Student: The target is a DUF924 family protein from Pseudomonadota.

Target sequence: ARAQQVVREGLEKGFDRQLPPVRRVFAYLVLEHAEDLPSQERAVACFRDLRDQVGGSVRKPFDDFYDYAERHHAVVARFGRFPHRNAILGRPSSEEETAFLREPGSRF

Starting minibinder: NMSEEKVREILKAAEELAKPLRAGSEEAVEKMRELLKKASEAGISEEIALKAAEKIQRLLSEQ

Co-folded model of the target and the binder:
């Protein structure tokens, strides 16, 4: 949680813009895995922006990165967290989360 | 081949980022910084960096 906050604060200061486009992906993945909606919204925006900056033959992988960012956002928007982490973190799942975890792809 | 060994090292460091990312571990930032530092020191191309990024994403998608 604190580590994700440090990345979010660095991105607010624009530190990611000092990196070449592909290397930015690694910072944005940290943000994408944070369990808070502002981080998720920032990750989606960052991956969208990055996708729009790349072109030609490399566009497809960045479309995929953006798609995964949207998928992570949807889960956090719905539950406020990633239900697949509940067991690892020793936190109880709600009935809705338990039902969700039975679905294919609930862990991406 | 030294170039090939550097690439393997980068891809292995990328693999090591996936676990802390999936778990939400505070190690994720440290591992990300280490990967970026190693990539910079090795002088890898953006193409190799993309392979590393795709590998991490694939690992994060697997259970």
């Amino acid at each position: 949680a604190r580590a994700q906050q440090v990345v979010r604060e660095g991105l607010e200061k624009g530190f990611d813009r000092q990196l070449p486009p592909v290397r930015r992906v690694f910072a944005y993945l940290v943000l994408e895995h944070a369990e808070d909606l502002p981080s998720q919204e920032r990750a989606v925006a960052c991956f969208r922006d990055l996708r729009d900056q790349v072109g030609g033959s490399v566009r497809k992988p960045f479309d995929d990165f953006y798609d995964y960012a949207e998928r992570h956002h949807a889960v956090v928007a719905r539950f406020g967290r990633f239900p697949h982490r509940n067991a690892i973190l020793g936190r109880p799942s709600s009935e809705e989360e338990t039902a969700f975890l039975r679905e294919p792809g609930s862990r991406f | 081949n030294m170039s090939e060994e550097k690439v393997r090292e980068i891809l292995k460091a990328a693999e090591e980022l996936a676990k802390p990312l999936r778990a939400g571990s505070e190690e994720a930032v440290e591992k990300m910084r280490e990967l970026l530092k190693k990539a910079s020191e090795a002088g890898i191309s953006e193409e190799i960096a993309l392979k590393a990024a795709e590998k991490i994403q694939r690992l994060l998608s697997e259970q």

Tutor: Every structure and binding effect we discuss is a computational prediction, not a measurement.

Student: What happens with Leu50Met, Ala52Leu and Ser61Glu in the binder's third helix?

Tutor: Predicted binding is much weaker, with no reliable pose. Originally, Leu50 nestles against the target's Val22, Pro61, Phe62 and Phe65, Ala52 against its Phe26, and Ser61 against its Tyr68. Longer side chains may crowd this face, but no single change can be blamed.

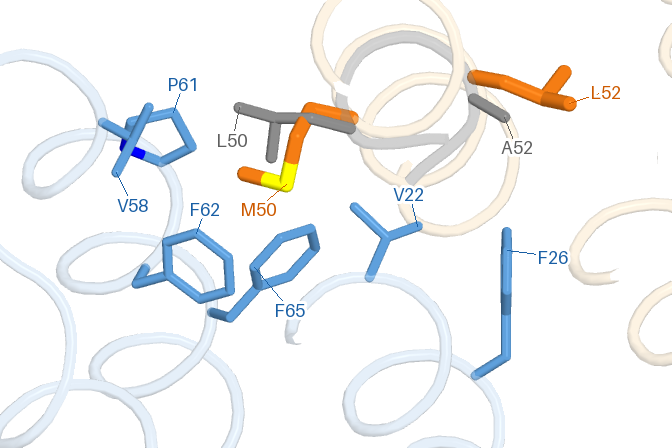
Leu50Met and Ala52Leu near target Val22, Phe26 and Phe65, with old side chains gray, new ones orange and target residues blue. Here and below, any dashes link polar atoms that lie close in one sampled model; the discussion ignores those that don't recur across predictions.

Student: What about Val7Glu in the first helix?

Tutor: It strengthens predicted binding, so this variant becomes the template for further changes. Neither residue makes lasting contact with the target. Glutamate generally suits an exposed helix better than valine, but the contacts don't explain the gain.

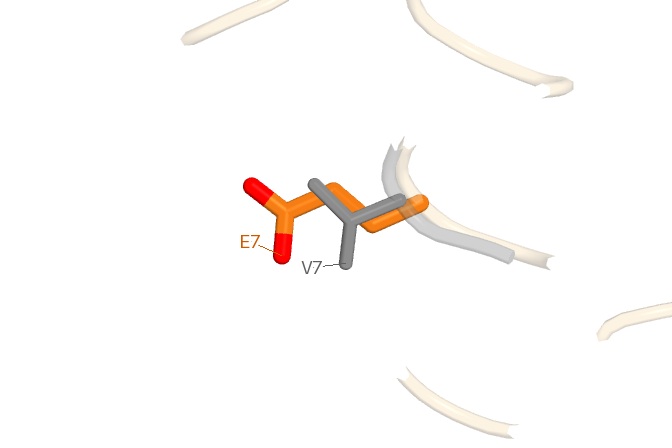
Val7Glu, with no target residue near enough to draw.

Student: And Gln57Tyr in the third helix?

Tutor: Predicted binding becomes far weaker. The ring keeps glutamine's contacts with target Phe65 and Tyr68 and adds Leu29, but the binder shifts, losing contacts with target Ala3, Pro20 and Val25. This template may accommodate the ring poorly.

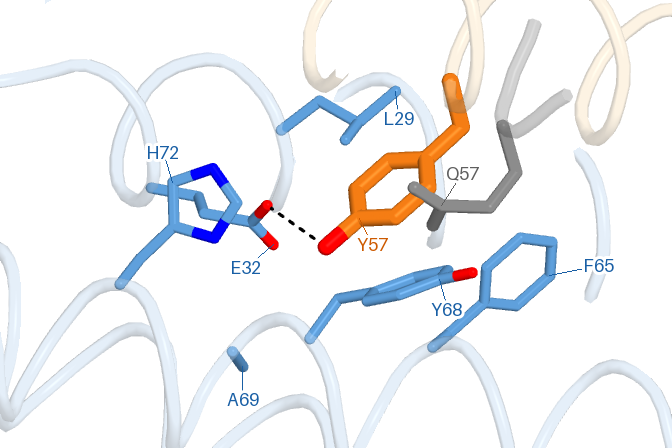
Gln57Tyr beside target Leu29, Phe65 and Tyr68.

Student: Suppose Gln57Tyr comes with Lys12Arg and Arg22Tyr in the first helix?

Tutor: That variant is predicted to bind much more weakly, and its placement is uncertain. In the template, Lys12 has no steady partner, while Arg22 makes a backbone hydrogen bond with target Arg85.

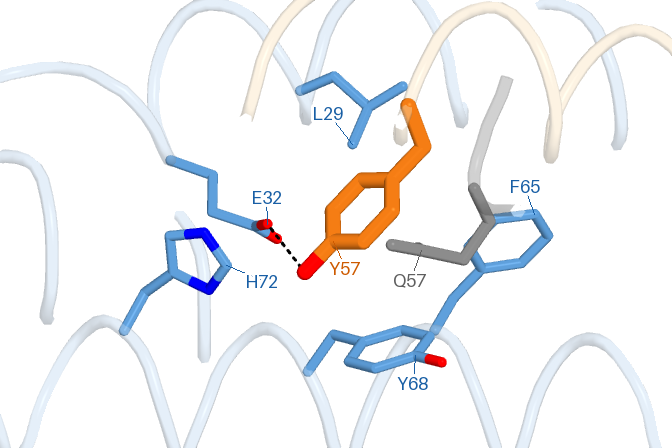
Gln57Tyr with target Leu29, Glu32, Phe65 and Tyr68.

Student: How about Met2Pro, near the binder's tip, with Arg22Tyr and Gln57Tyr?

Tutor: Again, predicted binding is far weaker. Met2 has no regular target contact to lose, and without a dependable pose, the contacts can't identify the cause.

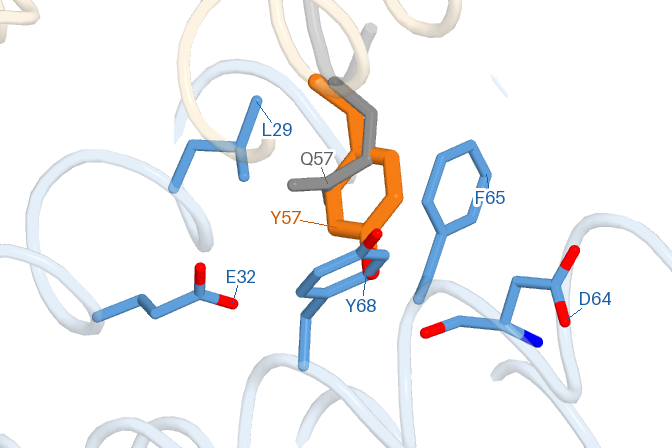
Gln57Tyr, overlaid on the earlier design's pose, near target Leu29, Phe65 and Tyr68.

Student: And Met2Pro with Arg22Ala?

Tutor: The pair greatly weakens predicted binding and leaves no convincing pose. Alanine could in principle keep the backbone bond with target Arg85, so that contact alone doesn't account for the loss.

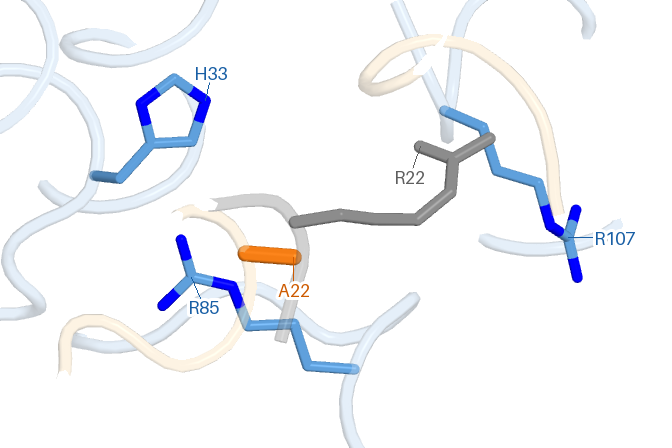
Arg22Ala near target His33, Arg85 and Arg107.

Student: What does Ser40Glu in the second helix do alongside Gln57Tyr?

Tutor: Predicted binding is stronger, and both changes join the template. Tyr57 again rests against target Leu29, Phe65 and Tyr68. Binder Met32 gains contact with target Val7, although binder Ala53 and Ser61 lose contacts. Since Gln57Tyr alone is unfavorable, Ser40Glu makes the difference. Glutamate might attract the target's positive Arg23, but like serine it only grazes that residue, so the reason is uncertain.

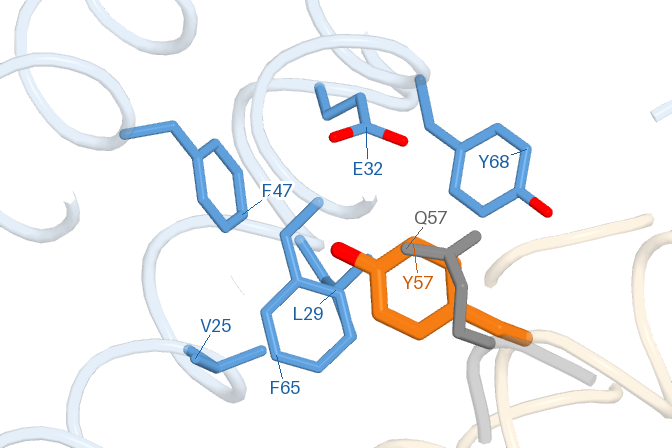
Gln57Tyr among target Val25, Leu29, Phe65 and Tyr68.

Student: How do Lys12Arg and Arg22Tyr fare on this template?

Tutor: They give much weaker predicted binding. No trustworthy pose emerges, so we can't tell what becomes of the backbone bond with target Arg85, or which change is responsible.

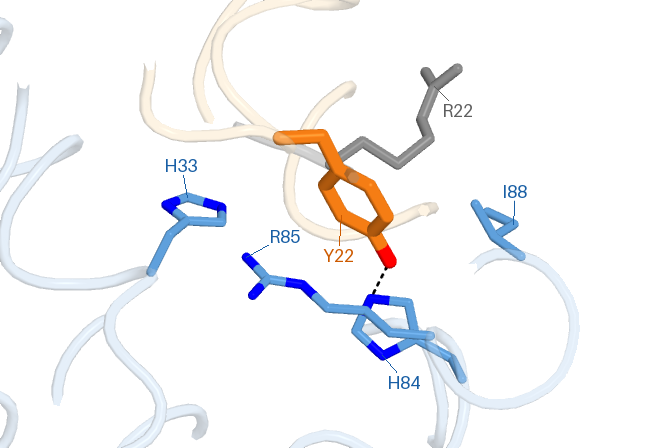
Arg22Tyr near target His33, His84, Arg85 and Ile88.

Student: And Met2Pro alone?

Tutor: Predicted binding is about the same, so the template keeps methionine. Neither residue engages the target, though binder Leu60 loses contact with target His33. Proline is often tolerated at a helix's start, which may apply here.

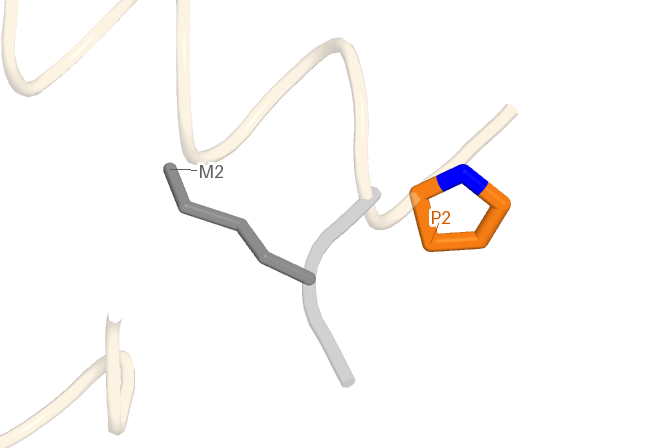
Met2Pro, with the old binder overlaid on the new pose and no target residue close enough to show.

Student: What of Ala28Val and Leu36Thr in the second helix, with Gly43Met in the following loop?

Tutor: Binding is predicted to be far weaker, with no settled pose. In the template, Leu36 lies against target Phe15, Leu19 and Arg23, Ala28 skims target Val30, and Gly43 has no steady partner. Lost hydrophobic packing, crowding or a less flexible loop could each contribute.

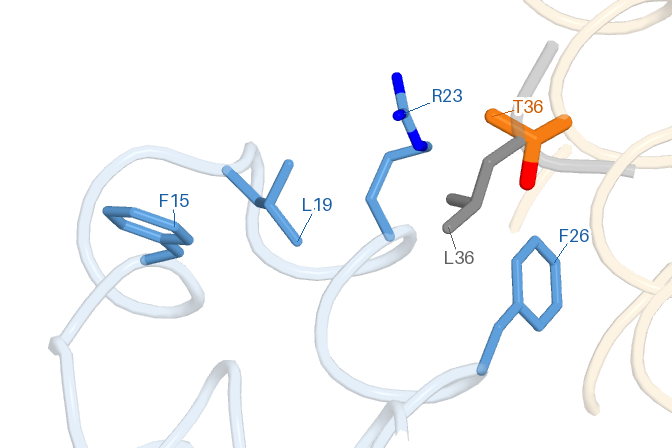
Leu36Thr beside target Phe15, Leu19, Arg23 and Phe26.

Student: What about Lys19Glu, Pro20Ala and Arg22Tyr in the first helix?

Tutor: Together they make predicted binding stronger, and all three are carried forward. Tyr22 keeps the backbone bond with target Arg85, adds one with His84, and leans on His84 and Ile88. Binder positions 19 and 20 make no steady target contact before or after. Elsewhere, binder Leu17 and Ala53 reach target Phe26, while binder Glu46 lets go of target Val22. Removing proline may let the helix position the tyrosine better, since the earlier Arg22Tyr variants all retain binder Pro20, but no variant isolates that effect.

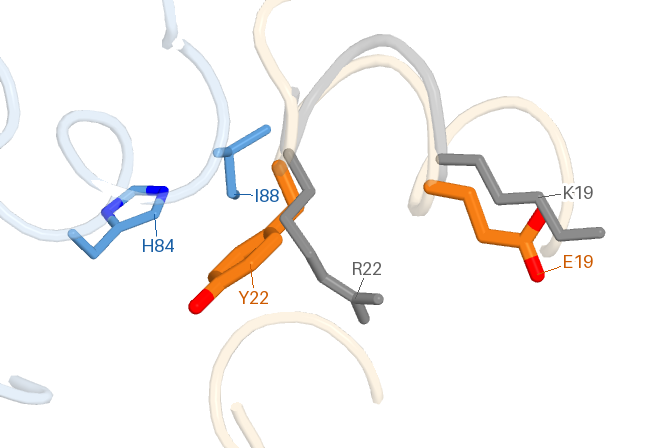
Arg22Tyr and Lys19Glu with target His84 and Ile88.

Student: And Leu35Ile in the second helix?

Tutor: Predicted binding hardly moves, and leucine stays. Both isomers touch target Phe26, suggesting that either hydrophobic shape serves.

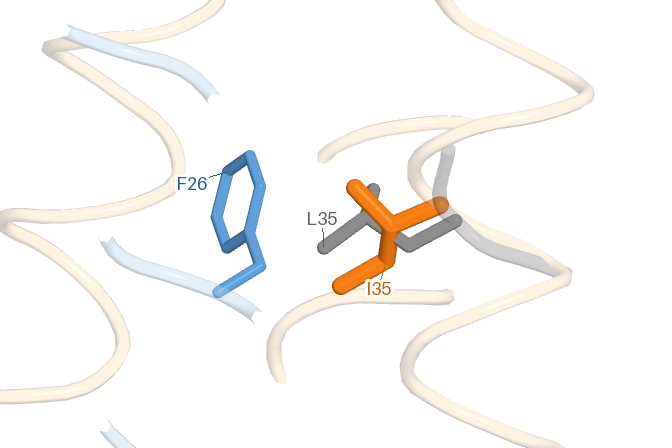
Leu35Ile beside target Phe26.

Student: What does Ile44Trp do in the loop before the third helix?

Tutor: It weakens predicted binding. Tryptophan lies against target Arg23 and Phe26, but isoleucine's backbone hydrogen bond with Arg23 disappears, as does binder Tyr57's contact with target Val25. The added packing apparently doesn't repay those losses.

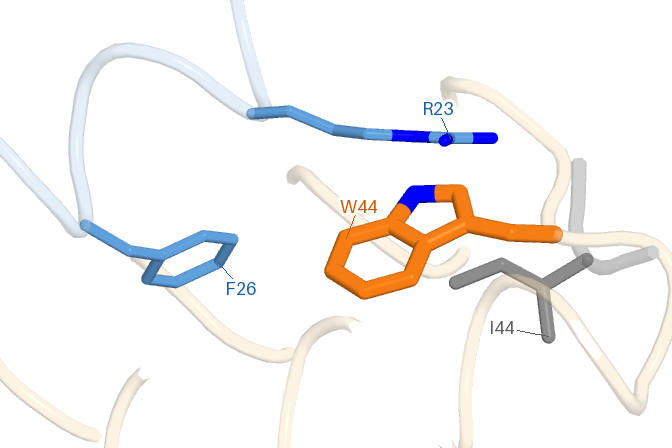
Ile44Trp next to target Arg23 and Phe26.

Student: How about Gly24Trp, in the loop after the first helix, with Tyr57Phe?

Tutor: Predicted binding is weaker here too. Where glycine only brushes target Arg85, tryptophan spreads over a patch including Ala3, Val30, His33 and Arg85. Phe57 keeps tyrosine's partners and adds target Phe47. However, binder Tyr22 loses its backbone bond with target His84. That loss, loop strain or the missing hydroxyl might outweigh the new contacts.

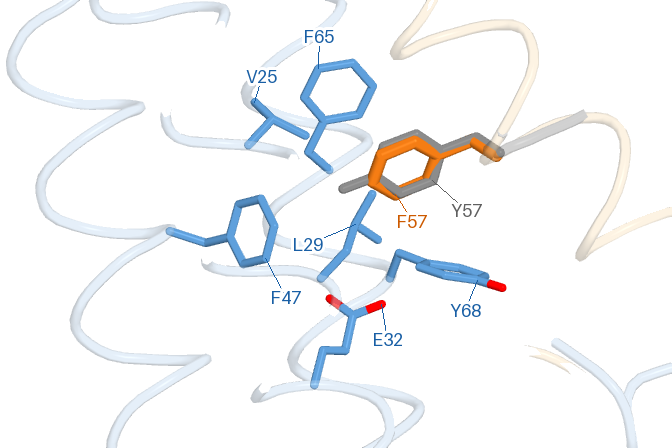
Tyr57Phe among target Val25, Leu29, Phe47, Phe65 and Tyr68.

Student: And Leu21Phe in the first helix, with Leu36Met?

Tutor: This variant has much weaker predicted binding. Phe21 meets the same target residues as leucine: Leu29, Val30, His33 and Arg85. Met36 trades target Leu19 and Arg23 for Phe26, which binder Leu17 no longer touches. Either the bulkier ring or that trade could upset the fit.

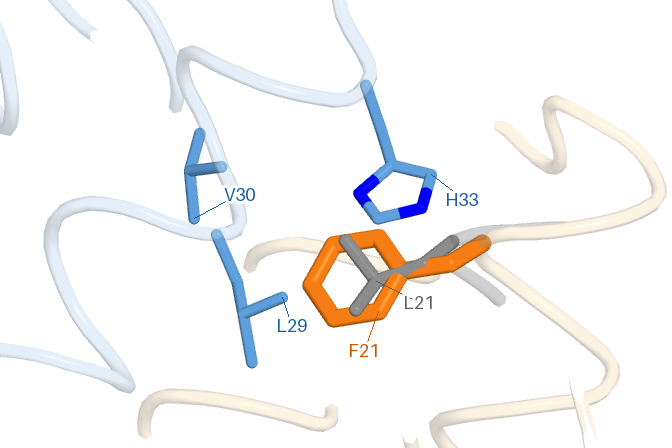
Leu21Phe beside target Leu29, Val30 and His33.

Student: What happens with Ala28Ile?

Tutor: Predicted binding weakens sharply. Isoleucine presses on target Val30, which alanine scarcely reaches, while binder Leu21 loses that same partner and binder Leu17 loses target Phe26. The larger side chain seems to displace the first helix.

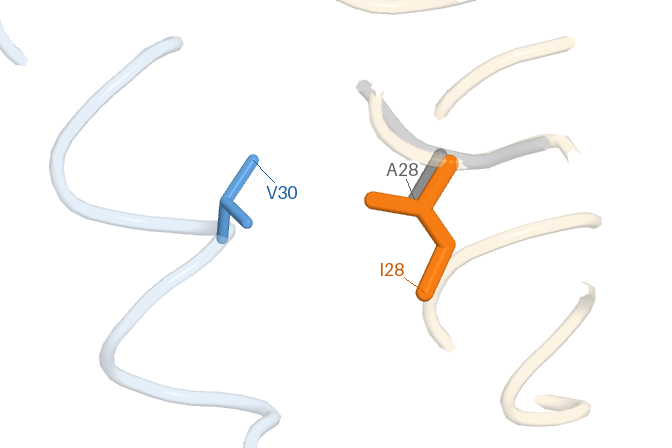
Ala28Ile next to target Val30.

Student: And Met32Val in the second helix?

Tutor: Predicted binding is essentially unchanged, so methionine remains. It touches target Phe26, Ala27 and Val30, whereas valine reaches only Phe26, suggesting that the longer reach is dispensable.

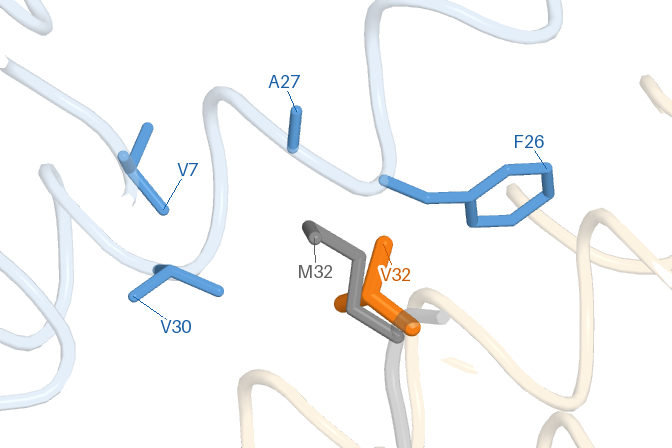
Met32Val near target Val7, Phe26, Ala27 and Val30.

Student: Which design is best overall?

Tutor: The one carrying Val7Glu, Lys19Glu, Pro20Ala, Arg22Tyr, Ser40Glu and Gln57Tyr. Its predicted binding is far stronger than the starting design's, and its interface is confidently modelled.

Final sequence: NMSEEKEREILKAAEELAEALYAGSEEAVEKMRELLKKAEEAGISEEIALKAAEKIYRLLSEQ

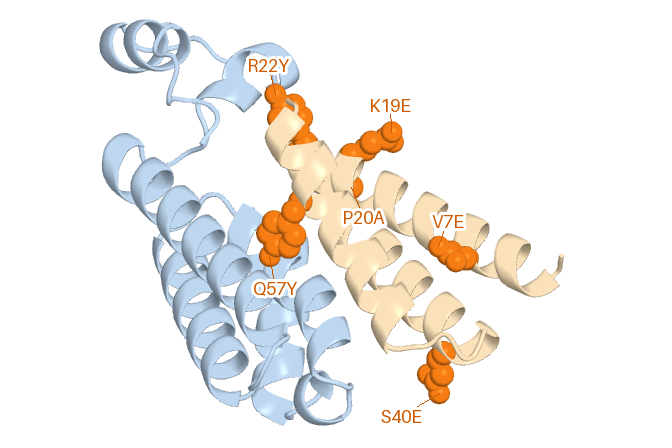
The whole final complex, with the target pale blue, the binder pale orange and the changed side chains as orange spheres.

Student: So what does this target want from a binder?

Tutor: The predictions favor a hydrophobic face around target Phe26, formed by binder Leu17, Met32, Leu35, Ala52, Ala53 and Ile56, with valine tolerated at 32 and isoleucine at 35. Around it, binder Leu21 covers target Leu29, Val30 and His33, binder Leu36 meets target Leu19 and Arg23, and binder Leu50 meets target Val22 and Phe65. Target Arg23 also takes a backbone hydrogen bond from binder Ile44 and a salt bridge from Glu46.

Binder tyrosines are favored in particular company: Tyr57, against target Phe65 and Tyr68, with binder Glu40; and Tyr22, against target His84 and Ile88, with binder Glu19 and Ala20. Glutamate is also preferred at binder position 7, outside the interface.

The predictions argue for keeping binder position 28 small and avoiding tryptophan at 44. Less certainly, because those changes come in groups, they discourage extra bulk at 21, 24 and 52 or replacing Leu36. Added contacts tend not to pay when they cost existing packing or backbone hydrogen bonds.